Binder variants against a CdiI immunity protein

A leucine set in a loop of serines and charged residues is the landmark of this site on the CdiI immunity protein domain-containing protein from Enterobacterales. Every structure and every verdict on binding here comes from computation, not experiment.

Target: MFANDWWGDFMLEYSVGSSLSRDDLYAELSFNDVQWGEISLSEDKKEVKIIIYPDSDFLEFNYSEFLLLIEKAKDHLLRLEPLV

Starting 93-residue minibinder: RPPPAPFIVFGDDTDPDHYDYEIHADEEAAALPPDAFEAQVREQLARRVPPAVVAVAIAELREALRRPPERISPGRVAYRLRISREAVRRAAQ

Backbone model:
Amino acid sequence: MFANDWWGDFMLEYSVGSSLSRDDLYAELSFNDVQWGEISLSEDKKEVKIIIYPDSDFLEFNYSEFLLLIEKAKDHLLRLEPLV
Amino acid sequence: RPPPAPFIVFGDDTDPDHYDYEIHADEEAAALPPDAFEAQVREQLARRVPPAVVAVAIAELREALRRPPERISPGRVAYRLRISREAVRRAAQ
Repeated sequence: MFANDWWGDFMLEYSVGSSLSRDDLYAELSFNDVQWGEISLSEDKKEVKIIIYPDSDFLEFNYSEFLLLIEKAKDHLLRLEPLV
Repeated sequence: RPPPAPFIVFGDDTDPDHYDYEIHADEEAAALPPDAFEAQVREQLARRVPPAVVAVAIAELREALRRPPERISPGRVAYRLRISREAVRRAAQ
């Protein structure tokens, strides 16, 4: 993933982590420091979910960058929290 | 409204010599007293990693807290922890 060094941010990123508000690991999906969704496991840990948060404006991604990010985020999460 | 708390980012475990964690905090979480901040990180880590990893990670955090954090975005800072797998093995013995 390439960071954008221009005056505007154009960074599509993910982070796998945890917070006090939940008991699971999940991958935060962000664009220009704004979280737009997540990749997480179903409660029974048998399936991978993607959740996209509603927004008042559209988001636009490069097709290949989006696919690579989603797959990388999923693989990272599953390395740490495997399916049952 | 949940209390201020850090968000812990876990690396993908591909480095053979280290675990790589980042402790992210917004302004409210960063304003916690150092002992309260550490306690929340310890609690979150203990849910996910063995006690020896927690012990080494907390030692690294204490050192990192003696320095200014890195600003990673508006209103958010990070402490980067590189945890030696060898130090963890020694702590586990």

The binder's first strand pairs with the target's backbone at V16 and S18, and the following loop reaches target H76 and R79. The binder's second helix covers the landmark leucine, L20. This design is the first reference, meaning the best so far, from which each variant is made and against which it is judged. All mutations are in the binder.

R48→G removes a second-helix arginine that hydrogen-bonds to the target's D23 backbone, rests on L25 and forms a salt bridge with E81. The variant is predicted to bind much more weakly. No reliable pose emerges; both the lost contacts and glycine's tendency to loosen helices may contribute.

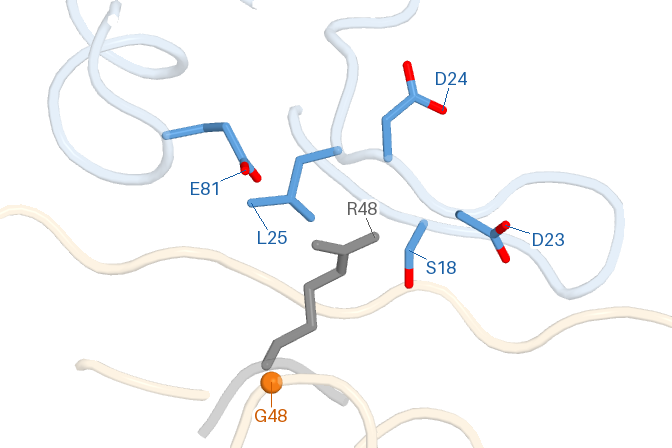
R48→G overlaid on the reference pose near target D23, L25 and E81, with the old side chain gray, the new residue orange and target residues blue. Only one of the repeated predictions is pictured each time, with dashes for its possible hydrogen bonds; only those that persist from model to model count as bonds in the text.

I8→V, Q40→I and R48→H come together. Binder I8 pairs with the target's S18 backbone, Q40 lies against target L20, and R48 reaches target D23, L25 and E81. Predicted to bind more tightly, this variant becomes the reference. V8 keeps the pairing, I40 meets L20, and H48 hydrogen-bonds to S18 while touching target D24 and L25. Binder Q44 also gains a bond to the S18 backbone. Isoleucine plausibly suits a leucine neighbor, but no mutation can be credited alone.

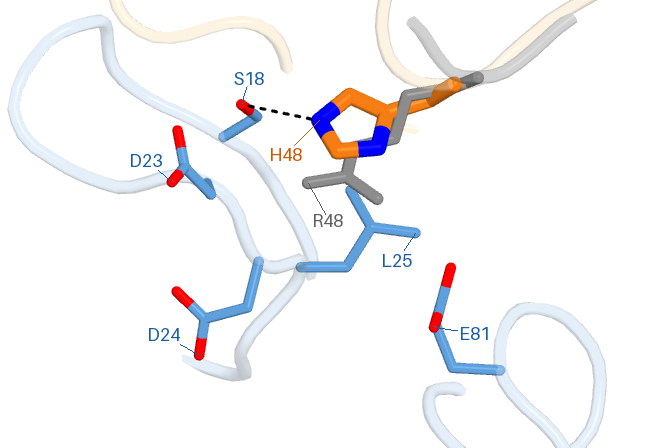
R48→H among target S18, D23, D24, L25 and E81.

The next variant combines E22→D, R47→G and S73→E. Helical R47 bonds to the target's R22 backbone and pairs with D23; in the strands, S73 grazes target D33 and E22 has no lasting contact. It is predicted to bind far more weakly, and cannot be placed with confidence. Losing R47 is the likeliest cause, though it is not isolated.

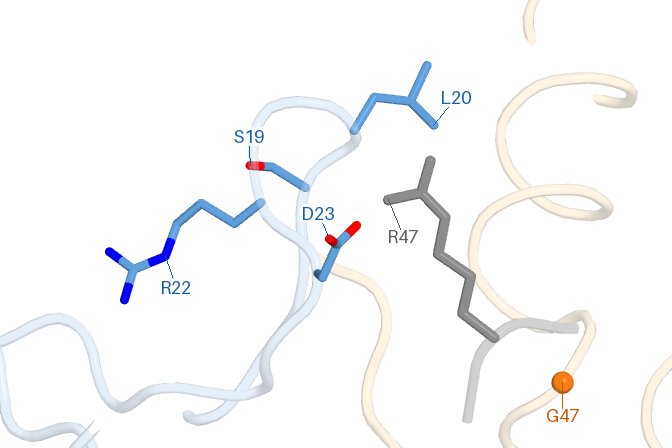
R47→G overlaid on the reference pose beside target R22 and D23.

D12→H, Q44→M and H48→L alter the binder's loop and helix. D12 engages target H76 and R79, Q44 bonds to the target backbone at S18 and L20, and H48 meets target S18, D24 and L25. Together they yield a design predicted to bind much more weakly. H12 holds H76 but loses R79, while M44 and L48 only make packing contacts. Lost polar interactions probably add up.

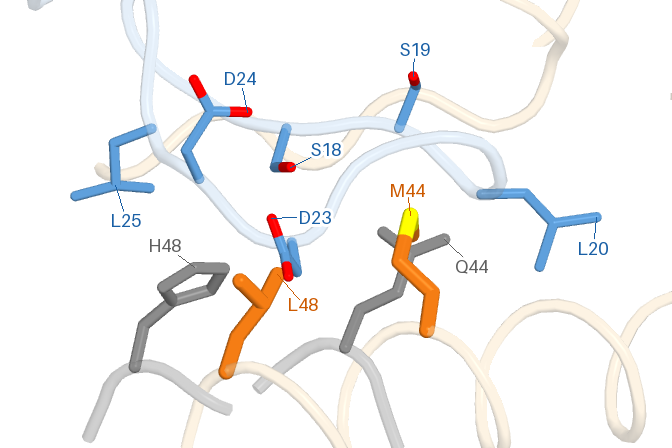
Q44→M and H48→L near target S18, S19, L20 and L25.

D20→L, R47→S and R71→L replace two strand residues with no steady target contact and the arginine that holds target R22 and D23. This combination is predicted to bind far more weakly. None of the new residues engages the target, and binder H48 loses its bond to target S18. Serine is probably too short to stand in for R47.

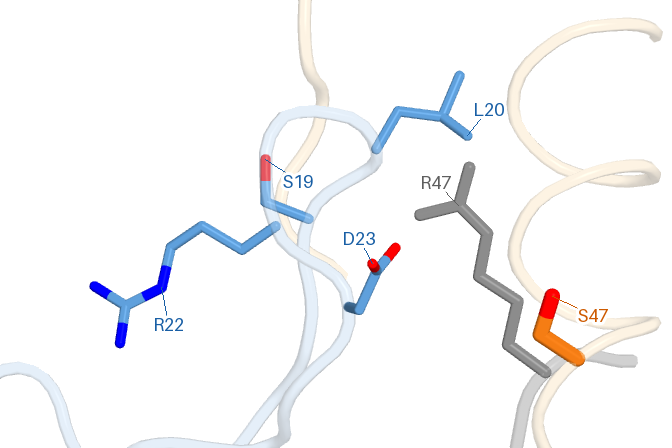
R47→S beside target S19, L20, R22 and D23.

With F7→K, H24→E and R47→L, the binder gives up a first-strand ring lying across target G17, S18, S19, Y26 and E28, a noncontacting histidine, and the partner of target R22 and D23. The result is predicted to bind much more weakly. Without a dependable pose, the effects of lysine and leucine cannot be separated.

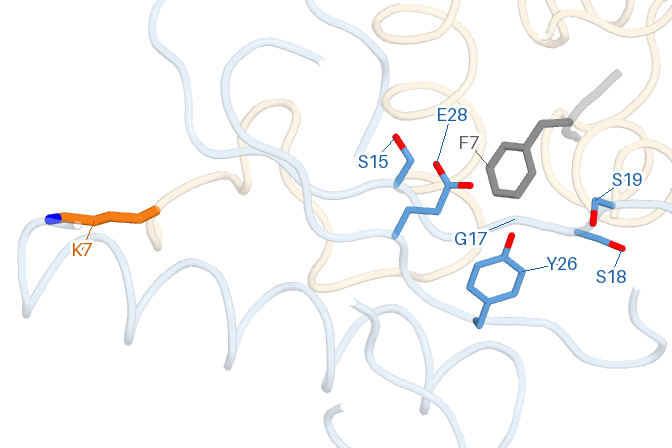
F7→K overlaid on the reference pose near target G17, Y26 and E28.

E43→D shortens a helix residue that leans on target L20. Predicted binding is essentially unchanged, and the reference stays. Both D43 and binder I40 lose touch with L20, suggesting that these particular contacts contribute little.

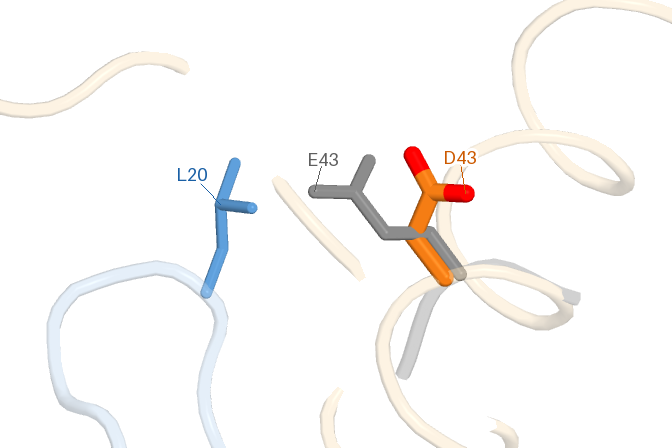
E43→D beside target L20.

F7→R exchanges the ring over target G17, S18, S19, Y26 and E28 for a long, positively charged side chain. The variant is predicted to bind much more tightly and becomes the reference. R7 forms a salt bridge with E28 and hydrogen-bonds to the target's S15 side chain and the backbone of S15, S18 and Y26. Arginine probably satisfies polar groups that phenylalanine could only cover. Binder T14 now touches target R79, while R47 loses its salt bridge to target D23 and H48 its bond to S18.

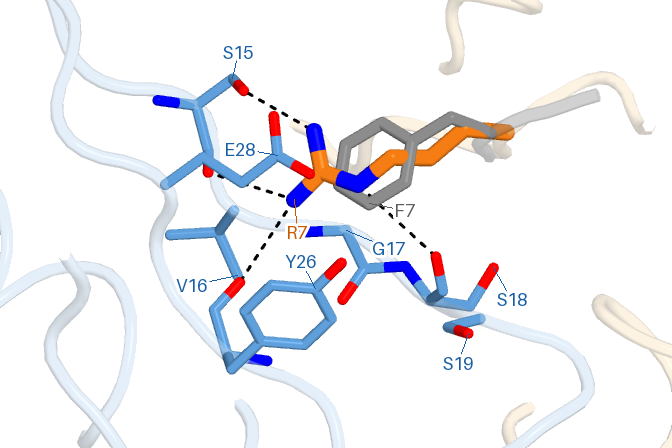
F7→R among target S15, S18, Y26 and E28.

H48→W enlarges the helix residue resting on target D24 and L25. This design is predicted to bind more weakly. Tryptophan additionally reaches target D23 and E81, but binder R47 loses its bonds to the target's S19 and L20 backbone. The larger ring may nudge the helix out of position.

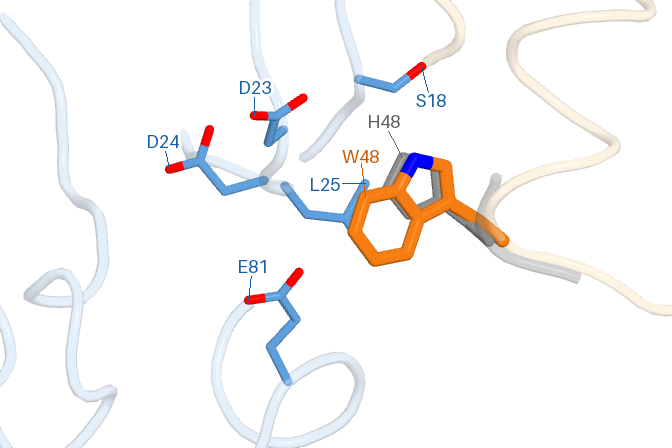
H48→W near target D23, D24, L25 and E81.

R7→S trims the arginine that engages target S15, S18, Y26 and E28. The binder is then predicted to bind far more weakly. Serine only brushes S18, apparently lacking the reach and charge this patch favors.

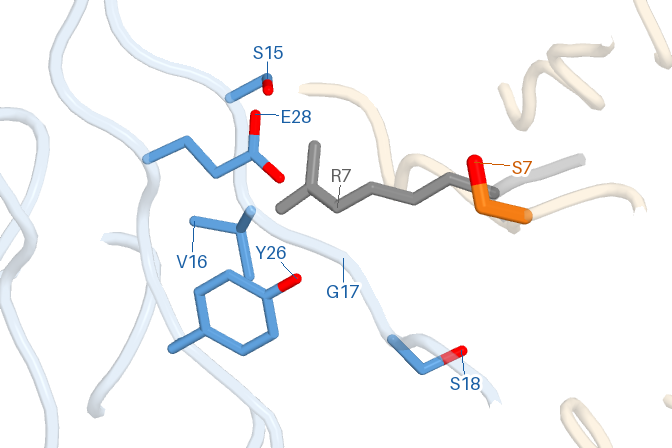
R7→S near target S15, S18, Y26 and E28.

V8→Y puts a large ring on the strand residue whose backbone bonds to target S18. It is predicted to bind much more weakly. The binder adopts a different pose, with Y8 making no stable contact, so tyrosine may be too bulky for the original arrangement.

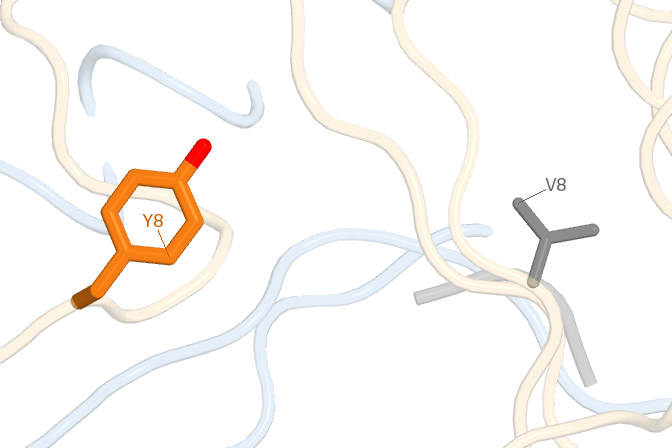
V8→Y, with the reference binder overlaid on the variant's pose.

G11→Q, P74→H and R76→G change two loop positions and one in the fourth strand. The G11 backbone bonds to target H76, P74 skims target D33, and binder R76 forms a salt bridge with D33. The set is predicted to bind far more weakly. H74 gains a bond to the target's N32 backbone, but Q11 scarcely meets H76 and the salt bridge is gone. Either loss could be responsible.

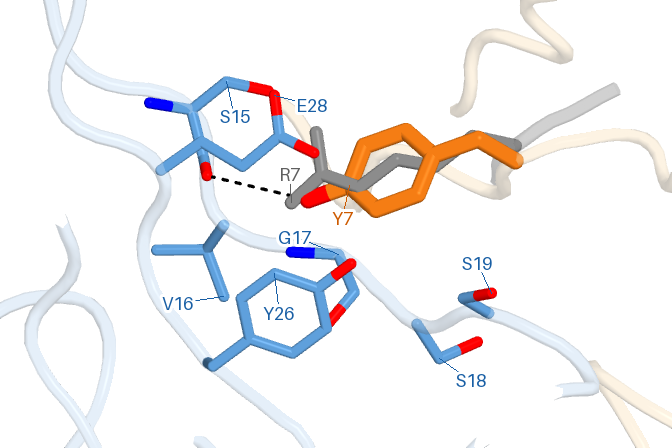
P74→H and R76→G beside target N32, D33 and V34.

V8→L, R47→E and H48→W follow. V8 pairs with target S18, R47 bonds to the target backbone at S19, L20 and R22, and H48 contacts target D24 and L25. This variant is predicted to bind much more weakly. L8 keeps the pairing and W48 adds target D23, but E47 makes none of arginine's bonds. Glutamate cannot donate to backbone carbonyls and may be repelled by D23, and tryptophan is already unfavorable alone.

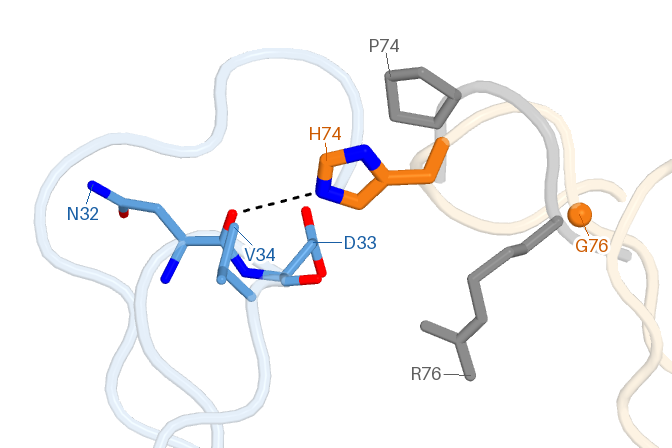

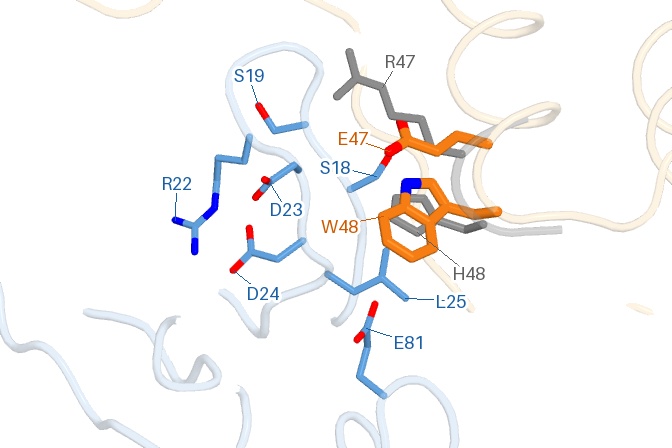

F10→V shrinks a strand residue whose backbone bonds to target V16 and H76 and which sits against G17, L25 and L80. With valine, the design is predicted to bind more weakly. Those backbone bonds and both leucine contacts survive, but G17 is lost; the smaller side chain probably fills this hydrophobic space less well.

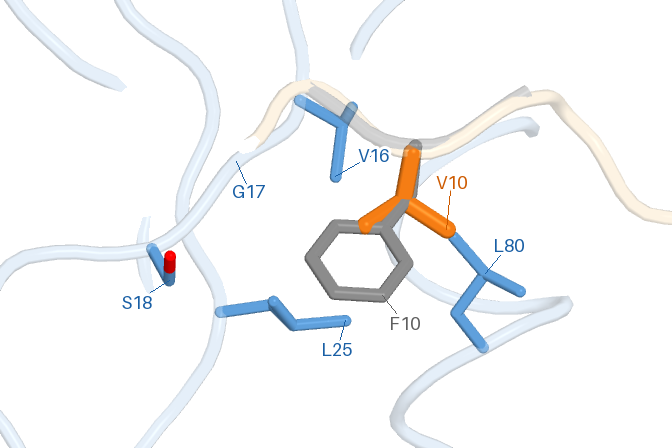
F10→V near target V16, G17, L25 and L80.

V9→R adds a charge where the strand touches target S15. The variant is predicted to bind far more weakly. R9 bonds to target Y14 and S15 and pairs with E28, yet the pose shifts and binder R7 loses S15 and G17. The two arginines may compete for one patch.

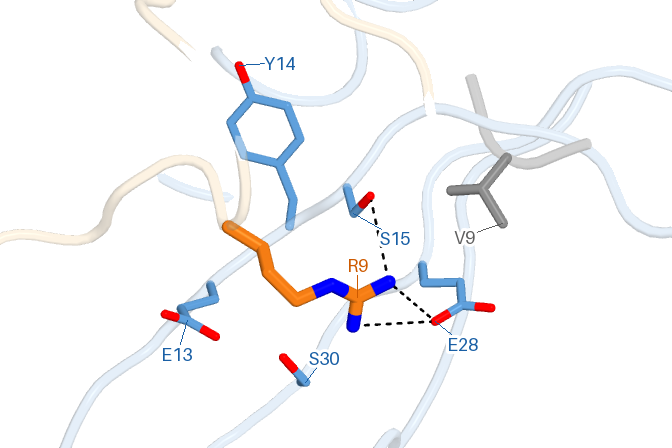
V9→R near target Y14, S15 and E28, with the reference binder overlaid on the variant's pose.

F10→H offers a polar ring in place of the one against target G17, L25 and L80. It is predicted to bind much more weakly. The pose moves and H10 has no lasting contact, likely because histidine is a poor match for the leucines.

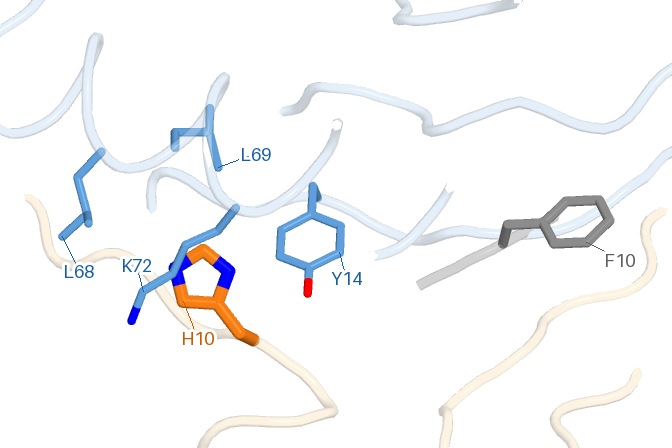
F10→H near target Y14, L68, L69 and K72, with the reference binder overlaid on the variant's pose.

F10→L, D12→Y and R47→Q change the residues facing, respectively, target L25 and L80, target H76 and R79, and the target backbone around L20. The combination is predicted to bind far more weakly. L10 retains both leucines, Y12 touches R79 without the former backbone bond, and Q47 only grazes target R22 and D23. All three may share the cost.

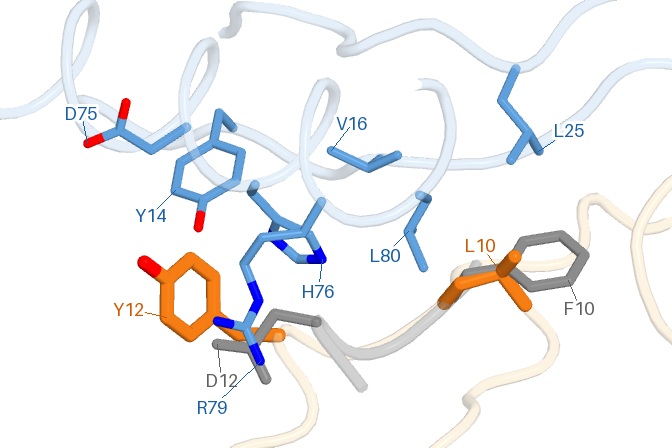
F10→L and D12→Y near target V16, L25, H76, R79 and L80.

The best design overall carries F7→R, I8→V, Q40→I and R48→H. It is predicted to bind much more tightly than the start, with a confidently modelled interface.

Final design: RPPPAPRVVFGDDTDPDHYDYEIHADEEAAALPPDAFEAIVREQLARHVPPAVVAVAIAELREALRRPPERISPGRVAYRLRISREAVRRAAQ

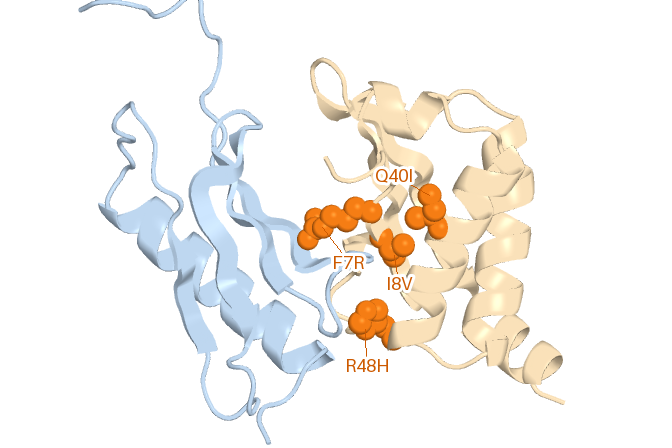
The final complex, with the target pale blue, the binder pale orange and side chains that differ from the start as orange spheres.

The predictions favor a binder strand paired with target V16 and S18. On it, they favor arginine at position 7 to meet target E28 and nearby backbone groups, modest aliphatic residues at 8 and 9, and phenylalanine at 10 against target L25 and L80. They disfavor serine or an aromatic ring at 7, tyrosine at 8, a second arginine at 9, and a smaller or polar residue at 10.

On the binder's helix, the favored arrangement has Q44 and R47 hydrogen-bonding to the target loop around L20, with histidine at 48 rather than glycine or tryptophan. Binder G11 and D12 appear worth keeping against target H76 and R79, though the evidence for them, as for Q44 and R47, comes only from combined mutations. Added contacts that come with a displaced strand are best avoided.